Scientist: The surface our binder covers is an exposed strand, the sheet face beside it and the surrounding loops of a DUF1579 domain-containing protein from Alkalilimnicola. The binder is an 84-residue minibinder.

Target: MTEKSNKPGDMPEWLLGAWRLQRAEPGVQILPGTGMEFRRDGKLCYRIPMEEEVHIFELEYEIEGDWLRTQHDPADHAQAVRFCLAEDGSLELDFNGTRAWFRREGLH

Starting binder: QRRVYYYSGLLDEPSEEVRKKALEIARRILREAREEGLTLEEVFRRLRSRLRSLDEGSDYVVKYAIRMLRVLSFDAGFWARARQ

Colleague: All structures and binding effects here are inferred by computation, not observed. The binder's strand pairs backbone to backbone with target Glu52, Val54 and Ile56. Its third helix lies across target Ile48, Phe57 and His77, while the other two reach the loops. Each design mutates the best design so far, initially this starting binder.

Scientist: How would you rate Y7F/R19H as a change to binding?

Colleague: Very harmful, the predictions say. Binder Tyr7, just past the strand, hydrogen-bonds to target His55 and touches Phe57. Binder Arg19, in the first helix, forms a salt bridge with target Asp76 and bonds to the Pro74 backbone. Phenylalanine lacks the hydroxyl, and histidine is shorter and mostly uncharged. The variant has no reliable placement, and either mutation could be responsible.

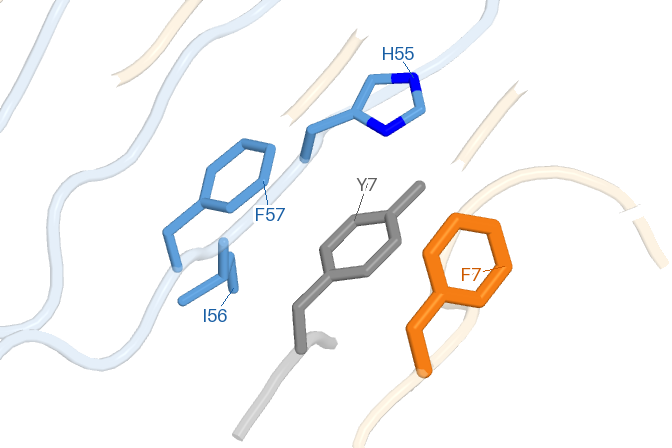
Y7F near target His55, Ile56 and Phe57, overlaid on the earlier pose, with the old side chain gray, the new one orange and target residues blue. The close-ups each come from a single predicted structure, whose polar contacts are dashed; some don't hold up in repeat predictions, and the text doesn't count them.

Scientist: Does F44K make the binder bind better?

Colleague: No, it is predicted to bind worse. Binder Phe44, in the second helix, rests against target Leu31 and Met50. With lysine the docking becomes uncertain, probably because a charged side chain suits this greasy patch poorly.

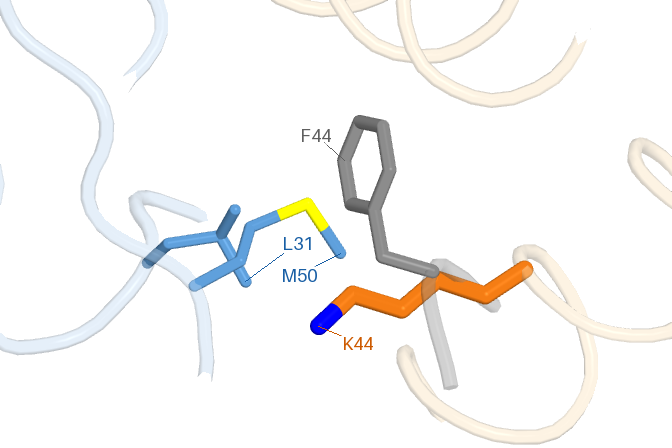
F44K near target Leu31 and Met50, overlaid on the earlier pose.

Scientist: Would Y5Q/Y7L be a gain or a loss?

Colleague: A large predicted loss. Binder Tyr5 lies in the paired strand against target Glu53 and His55, and binder Tyr7 also meets that histidine. No dependable complex emerges. Removing both rings may leave the strand pairing poorly supported, though their shares cannot be separated.

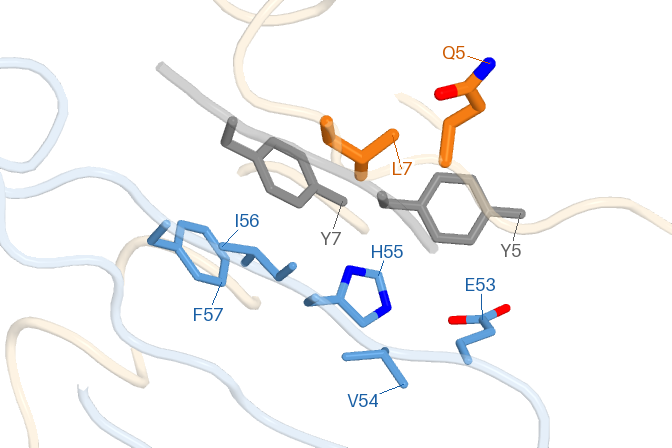
Y5Q/Y7L along target Glu53 to Phe57, overlaid on the earlier pose.

Scientist: Compared with the best design so far, does R67G improve binding?

Colleague: No, predicted binding declines. Binder Arg67, in the third helix, leans against target Phe57. Glycine removes that side chain and tends to loosen helices, and either effect could explain the now uncertain placement.

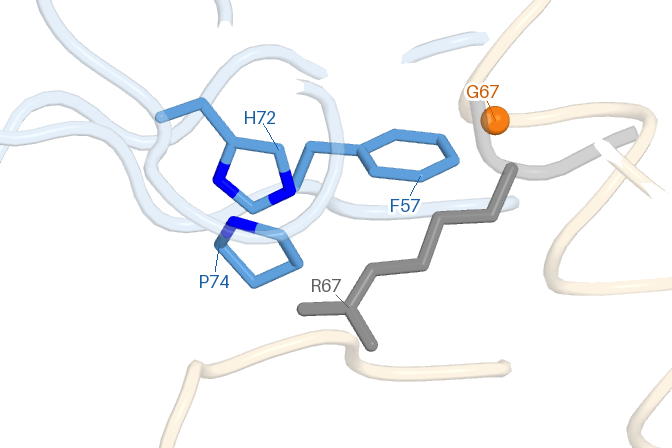
R67G with target Phe57, His72 and Pro74.

Scientist: Would you label R27G a gain, a loss or neutral?

Colleague: A computed loss. Binder Arg27, in the first helix, only grazes target Ala75 and Asp76, so contacts hardly explain why the variant finds no clear position. Helix stability or longer-range attraction to the aspartate might matter.

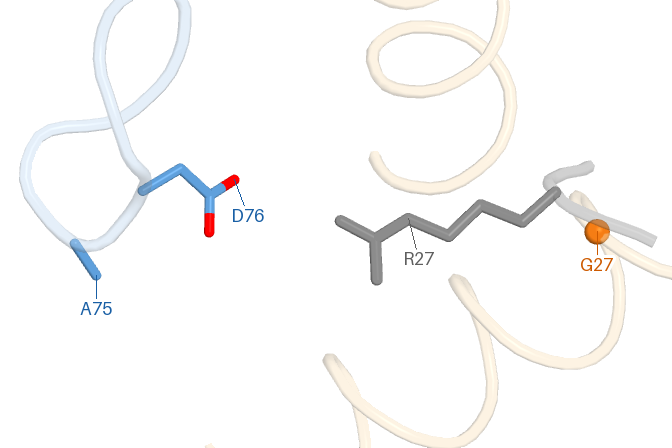
R27G with target Ala75 and Asp76.

Scientist: Is complex formation favored or disfavored by Y6F/S73T?

Colleague: Disfavored, as modelled. Binder Tyr6, in the strand, touches target Cys45 and Ile56 and hydrogen-bonds to Glu58. Binder Ser73, in the third helix, just brushes target Gln29 and Tyr46. One mutation removes a hydroxyl and the other adds branching within a helix. The complex is poorly defined, and either could contribute.

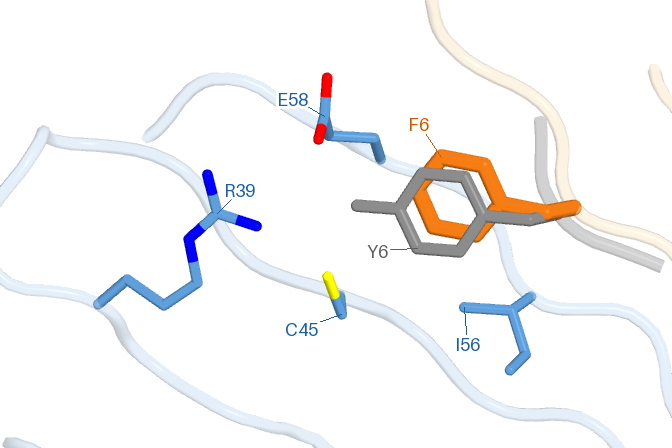
Y6F with target Arg39, Cys45, Ile56 and Glu58.

Scientist: How do you rate S8D/G9F?

Colleague: Beneficial, by prediction. Both positions are in the loop after the binder's strand, where Ser8 had only faint contact with target Glu58, and Gly9 with target His72 and Pro74. Now binder Phe9 rests against target Glu58, though binder Asp8 puts a like charge near it.

The binder also shifts. Its Glu41, Met68 and Arg83 meet target Met50, Pro74 and Gly27 respectively, while its Tyr7 leaves target His55 and its Tyr6 stops leaning on target Glu58. The benefit may come from this repositioning, and neither mutation alone gets the credit. Both carry forward in the best design so far.

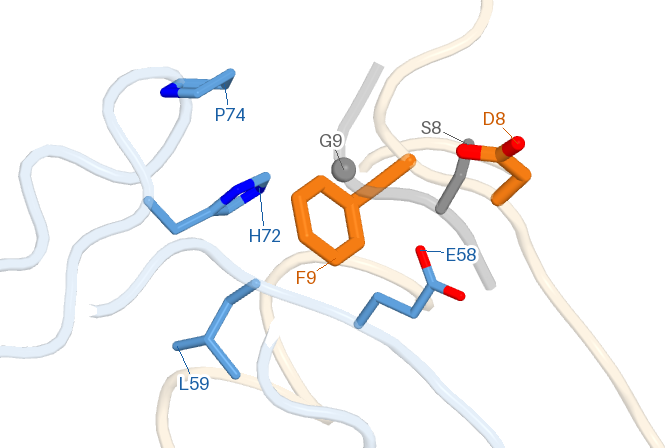
S8D/G9F with target Glu58, Leu59, His72 and Pro74.

Scientist: Does W79Q make it bind better?

Colleague: No, predicted binding is much worse. Binder Trp79, late in the third helix, lies against target Gln29. With the smaller, polar glutamine there is no convincing docking, suggesting that this particular design depends on the large ring.

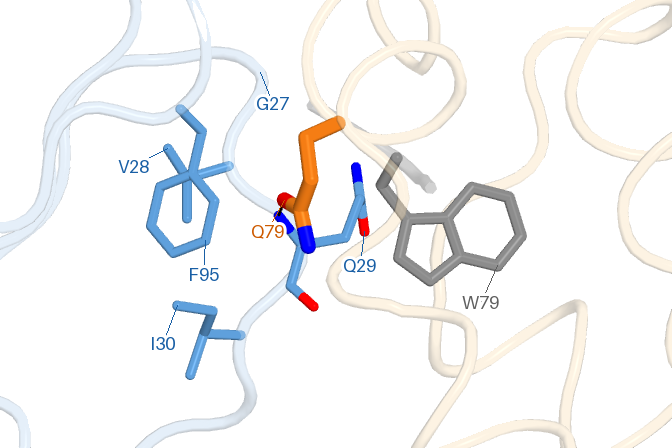
W79Q with target Gly27 to Ile30 and Phe95.

Scientist: Is R27K/R48F a gain or a loss?

Colleague: A predicted loss. Binder Lys27 makes no lasting contact where arginine grazed target Ala75 and Asp76. In the second helix, binder Arg48 gives up a salt bridge with target Glu53, and the phenylalanine settles against target Ile48, Met50, His55 and Phe57.

The binder moves, and its Tyr7 regains target His55. However, its Arg19 loses the salt bridge with target Asp76, its Met68 leaves target Ala75, and its Val71 leaves target Phe57. The new hydrophobic contact apparently does not repay these losses.

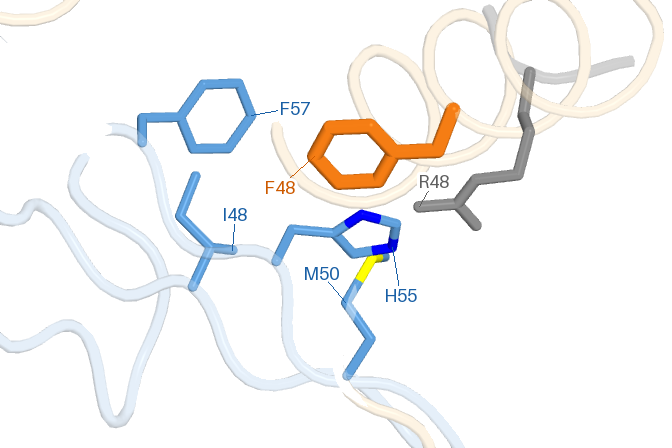
R48F with target Ile48, Met50, His55 and Phe57, the old binder overlaid on the new pose.

Scientist: Against the best design so far, does R27T/A80Q improve binding?

Colleague: No, computed binding declines sharply. Binder Arg27 is only at the fringe of target Ala75 and Asp76, and binder Ala80, in the third helix, skims target Gly27 and Phe95. The variant cannot be placed reliably. Threonine favors helices less and glutamine needs more room, but such light contacts do not establish a cause.

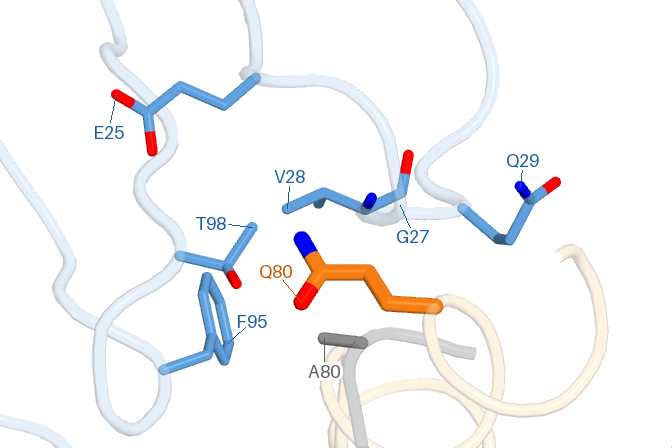
A80Q near target Gly27, Gln29 and Phe95, overlaid on the earlier pose.

Scientist: What label does Y6F get by itself?

Colleague: A large loss, in the predictions. In the best design so far, binder Tyr6 simply rests against target Ile56, which phenylalanine should also manage. Yet the docking becomes uncertain. The hydroxyl seems to matter here for a reason the contacts don't show.

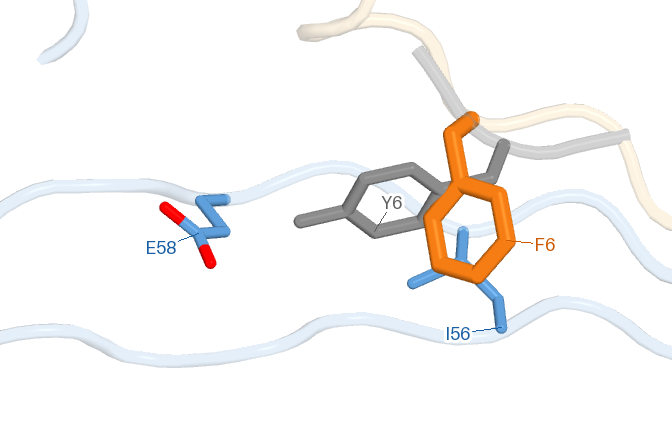
Y6F with target Ile56 and Glu58.

Scientist: Is the complex favored or disfavored by Y5H/A76N?

Colleague: Strongly disfavored, by computation. Binder Tyr5 touches target Glu53 while its backbone pairs with Val54 and Ile56. Binder Ala76, in the third helix, lightly meets target His77 and Gln79. No trustworthy arrangement results. A smaller ring might weaken the strand's support, or asparagine might unsettle the helix.

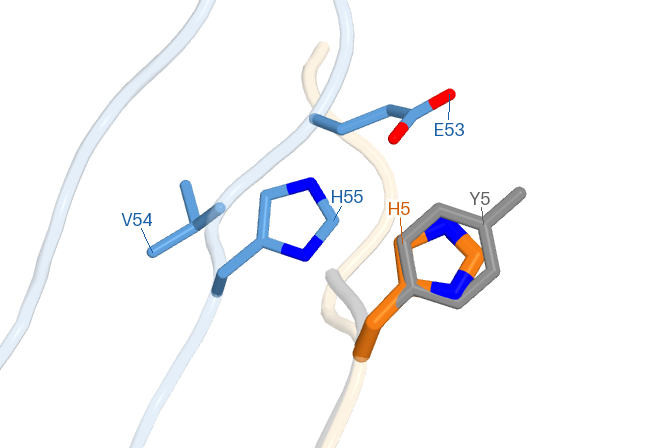
Y5H with target Glu53, Val54 and His55.

Scientist: How would you rate F74E/R83N?

Colleague: Predicted to be very harmful. Binder Phe74, in the third helix, covers target Ile48 and Phe57, and binder Arg83, in the tail, touches target Pro26 and Gly27. The variant has no well-defined position. Burying a carboxylate against hydrophobic residues is a plausible cost, though shortening the tail's side chain may contribute.

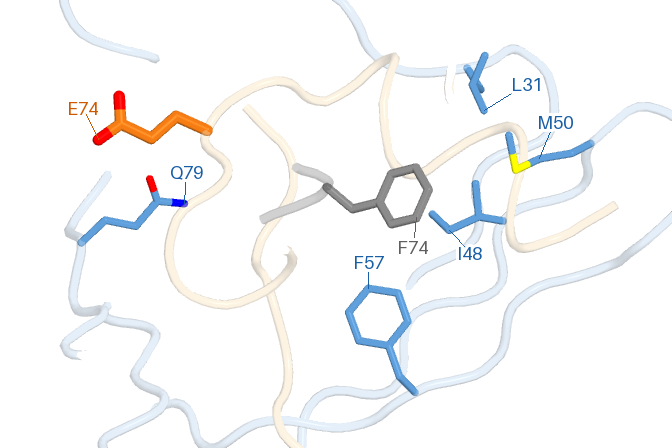
F74E near target Ile48, Met50 and Phe57, overlaid on the earlier pose.

Scientist: Does W79I/Q84I make the binder bind better?

Colleague: No, it is expected to bind far worse. Binder Trp79 contacts target Gln29, while the terminal Gln84 has no stable partner. The docking is again unresolved. As with W79Q, this design may miss the broad ring, although the terminal mutation is not tested separately.

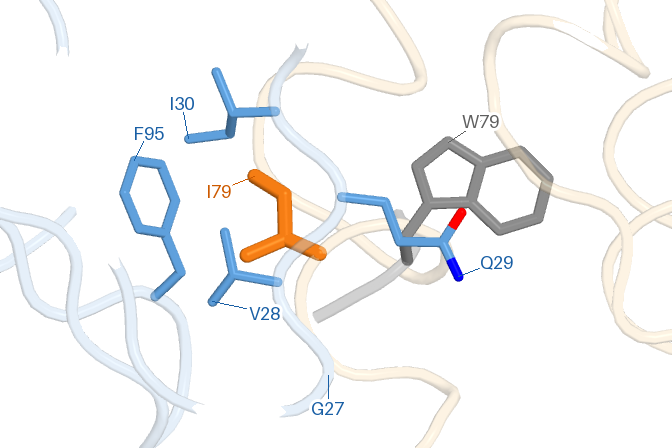
W79I with target Gly27 to Ile30 and Phe95.

Scientist: Would R70L be a gain or a loss?

Colleague: A predicted gain. Binder Arg70, in the third helix, lies against target His55 and Phe57 and hydrogen-bonds to the histidine. Leucine keeps contact with both rings without bringing a charge, which probably suits this spot better. Binder Tyr7 recovers its hydrogen bond to target His55, and binder Arg2 reaches target Glu51. Binder Leu72 and Asp75 lose target His77 and Tyr46 respectively. R70L joins S8D/G9F in the best design so far.

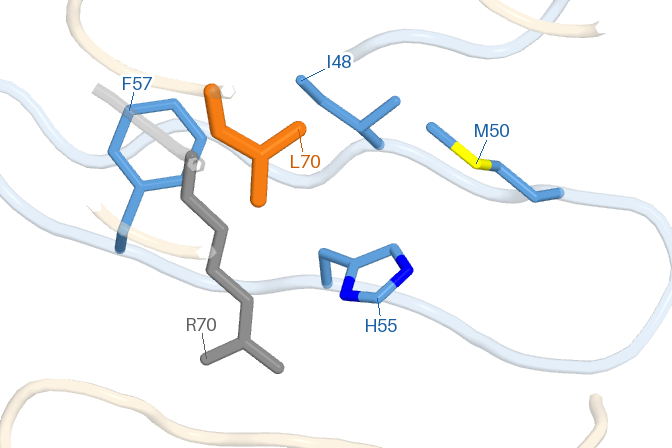
R70L with target Ile48, Met50, His55 and Phe57.

Scientist: Compared with that design, does F74V/W79Q improve binding?

Colleague: Yes, predicted binding improves. Binder Val74 touches target Tyr46, Ile48 and Phe57 just as phenylalanine did, though the backbone bond to target Gln79 goes. Binder Gln79 has no steady partner where tryptophan met target Gln29, and binder Arg2 leaves target Glu51. Meanwhile binder Asp75 hydrogen-bonds to target Tyr46 and reaches Leu59.

Perhaps the smaller valine lets the helix sit closer, making the tryptophan dispensable. W79Q alone was predicted to hurt before R70L was present, so its effect appears to depend on context. Both mutations carry forward.

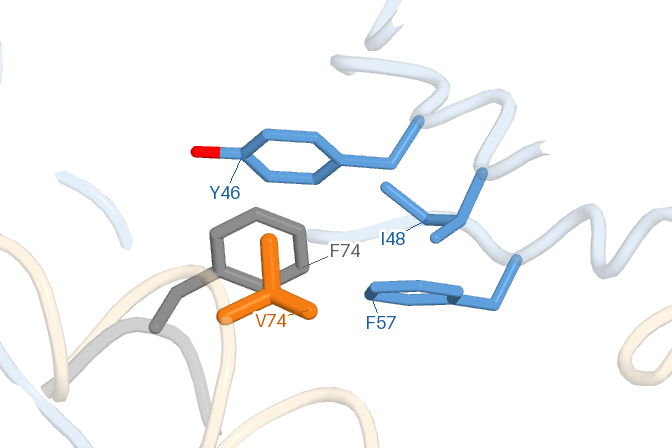
F74V with target Tyr46, Ile48 and Phe57, the old binder overlaid on the new pose.

Scientist: Would you label L23R/R67M a gain, a loss or neutral?

Colleague: A large computed loss. In the first helix, binder position 23 trades contact with target Ala75 for a salt bridge with Asp76. Binder Arg67 had hydrogen-bonded to target His72 and the Glu58 backbone, whereas methionine only rests against target His72, Pro74 and Ala75.

Binder Tyr5 gains target His55 and binder Tyr64 bonds to the target Pro74 backbone, but binder Asp8 loses target Glu58 and binder Arg19 no longer leans on target Pro74. The lost hydrogen bonds may outweigh the additions, though neither mutation is isolated.

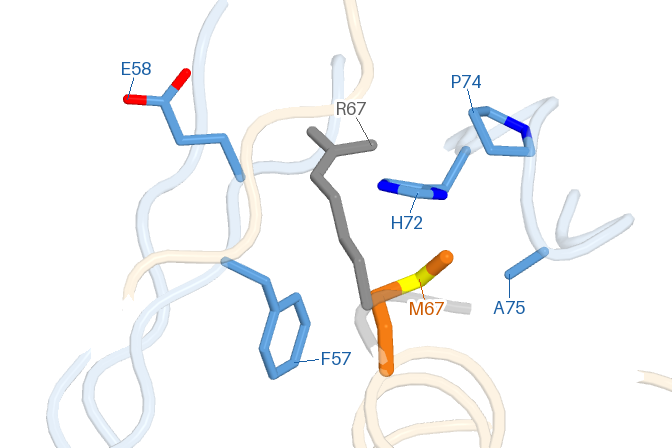
R67M with target Phe57, Glu58, His72, Pro74 and Ala75.

Scientist: Which design is best overall?

Colleague: The one carrying S8D/G9F/R70L/F74V/W79Q. It is predicted to bind far better than the start, with a confidently modelled interface.

Final binder: QRRVYYYDFLLDEPSEEVRKKALEIARRILREAREEGLTLEEVFRRLRSRLRSLDEGSDYVVKYAIRMLLVLSVDAGFQARARQ

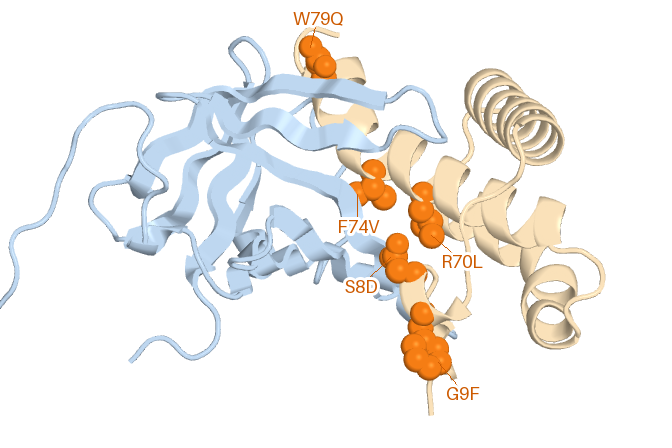
The final complex, with the target pale blue, the binder pale orange and side chains that differ from the start as orange spheres.

Scientist: So what does this target want from a binder?

Colleague: The predictions favor a strand paired with target Glu52, Val54 and Ile56, with tyrosines at binder positions 5 to 7, the last bonding to target His55. On the sheet face around target Ile48 and Phe57, they favor compact hydrophobic side chains, here binder Leu70, Val71 and Val74. Binder Phe44 covers target Met50.

Polar partners surround that core. Binder Asp75 bonds to target Tyr46, Thr70 and His77, and binder Asp8 and Arg67 hold the target Glu58 backbone. Binder Arg19 pairs with target Asp76, while binder Arg45, Arg48 and Arg52 meet the acidic run from target Glu51 to Glu53.

The predictions argue against charges at binder positions 44 and probably 74, glycine at 27 or 67, and removing the Tyr6 hydroxyl. They support dropping binder Trp79 only alongside the smaller side chains at 70 and 74, and they do not favor adding a new contact at the expense of the established polar ones.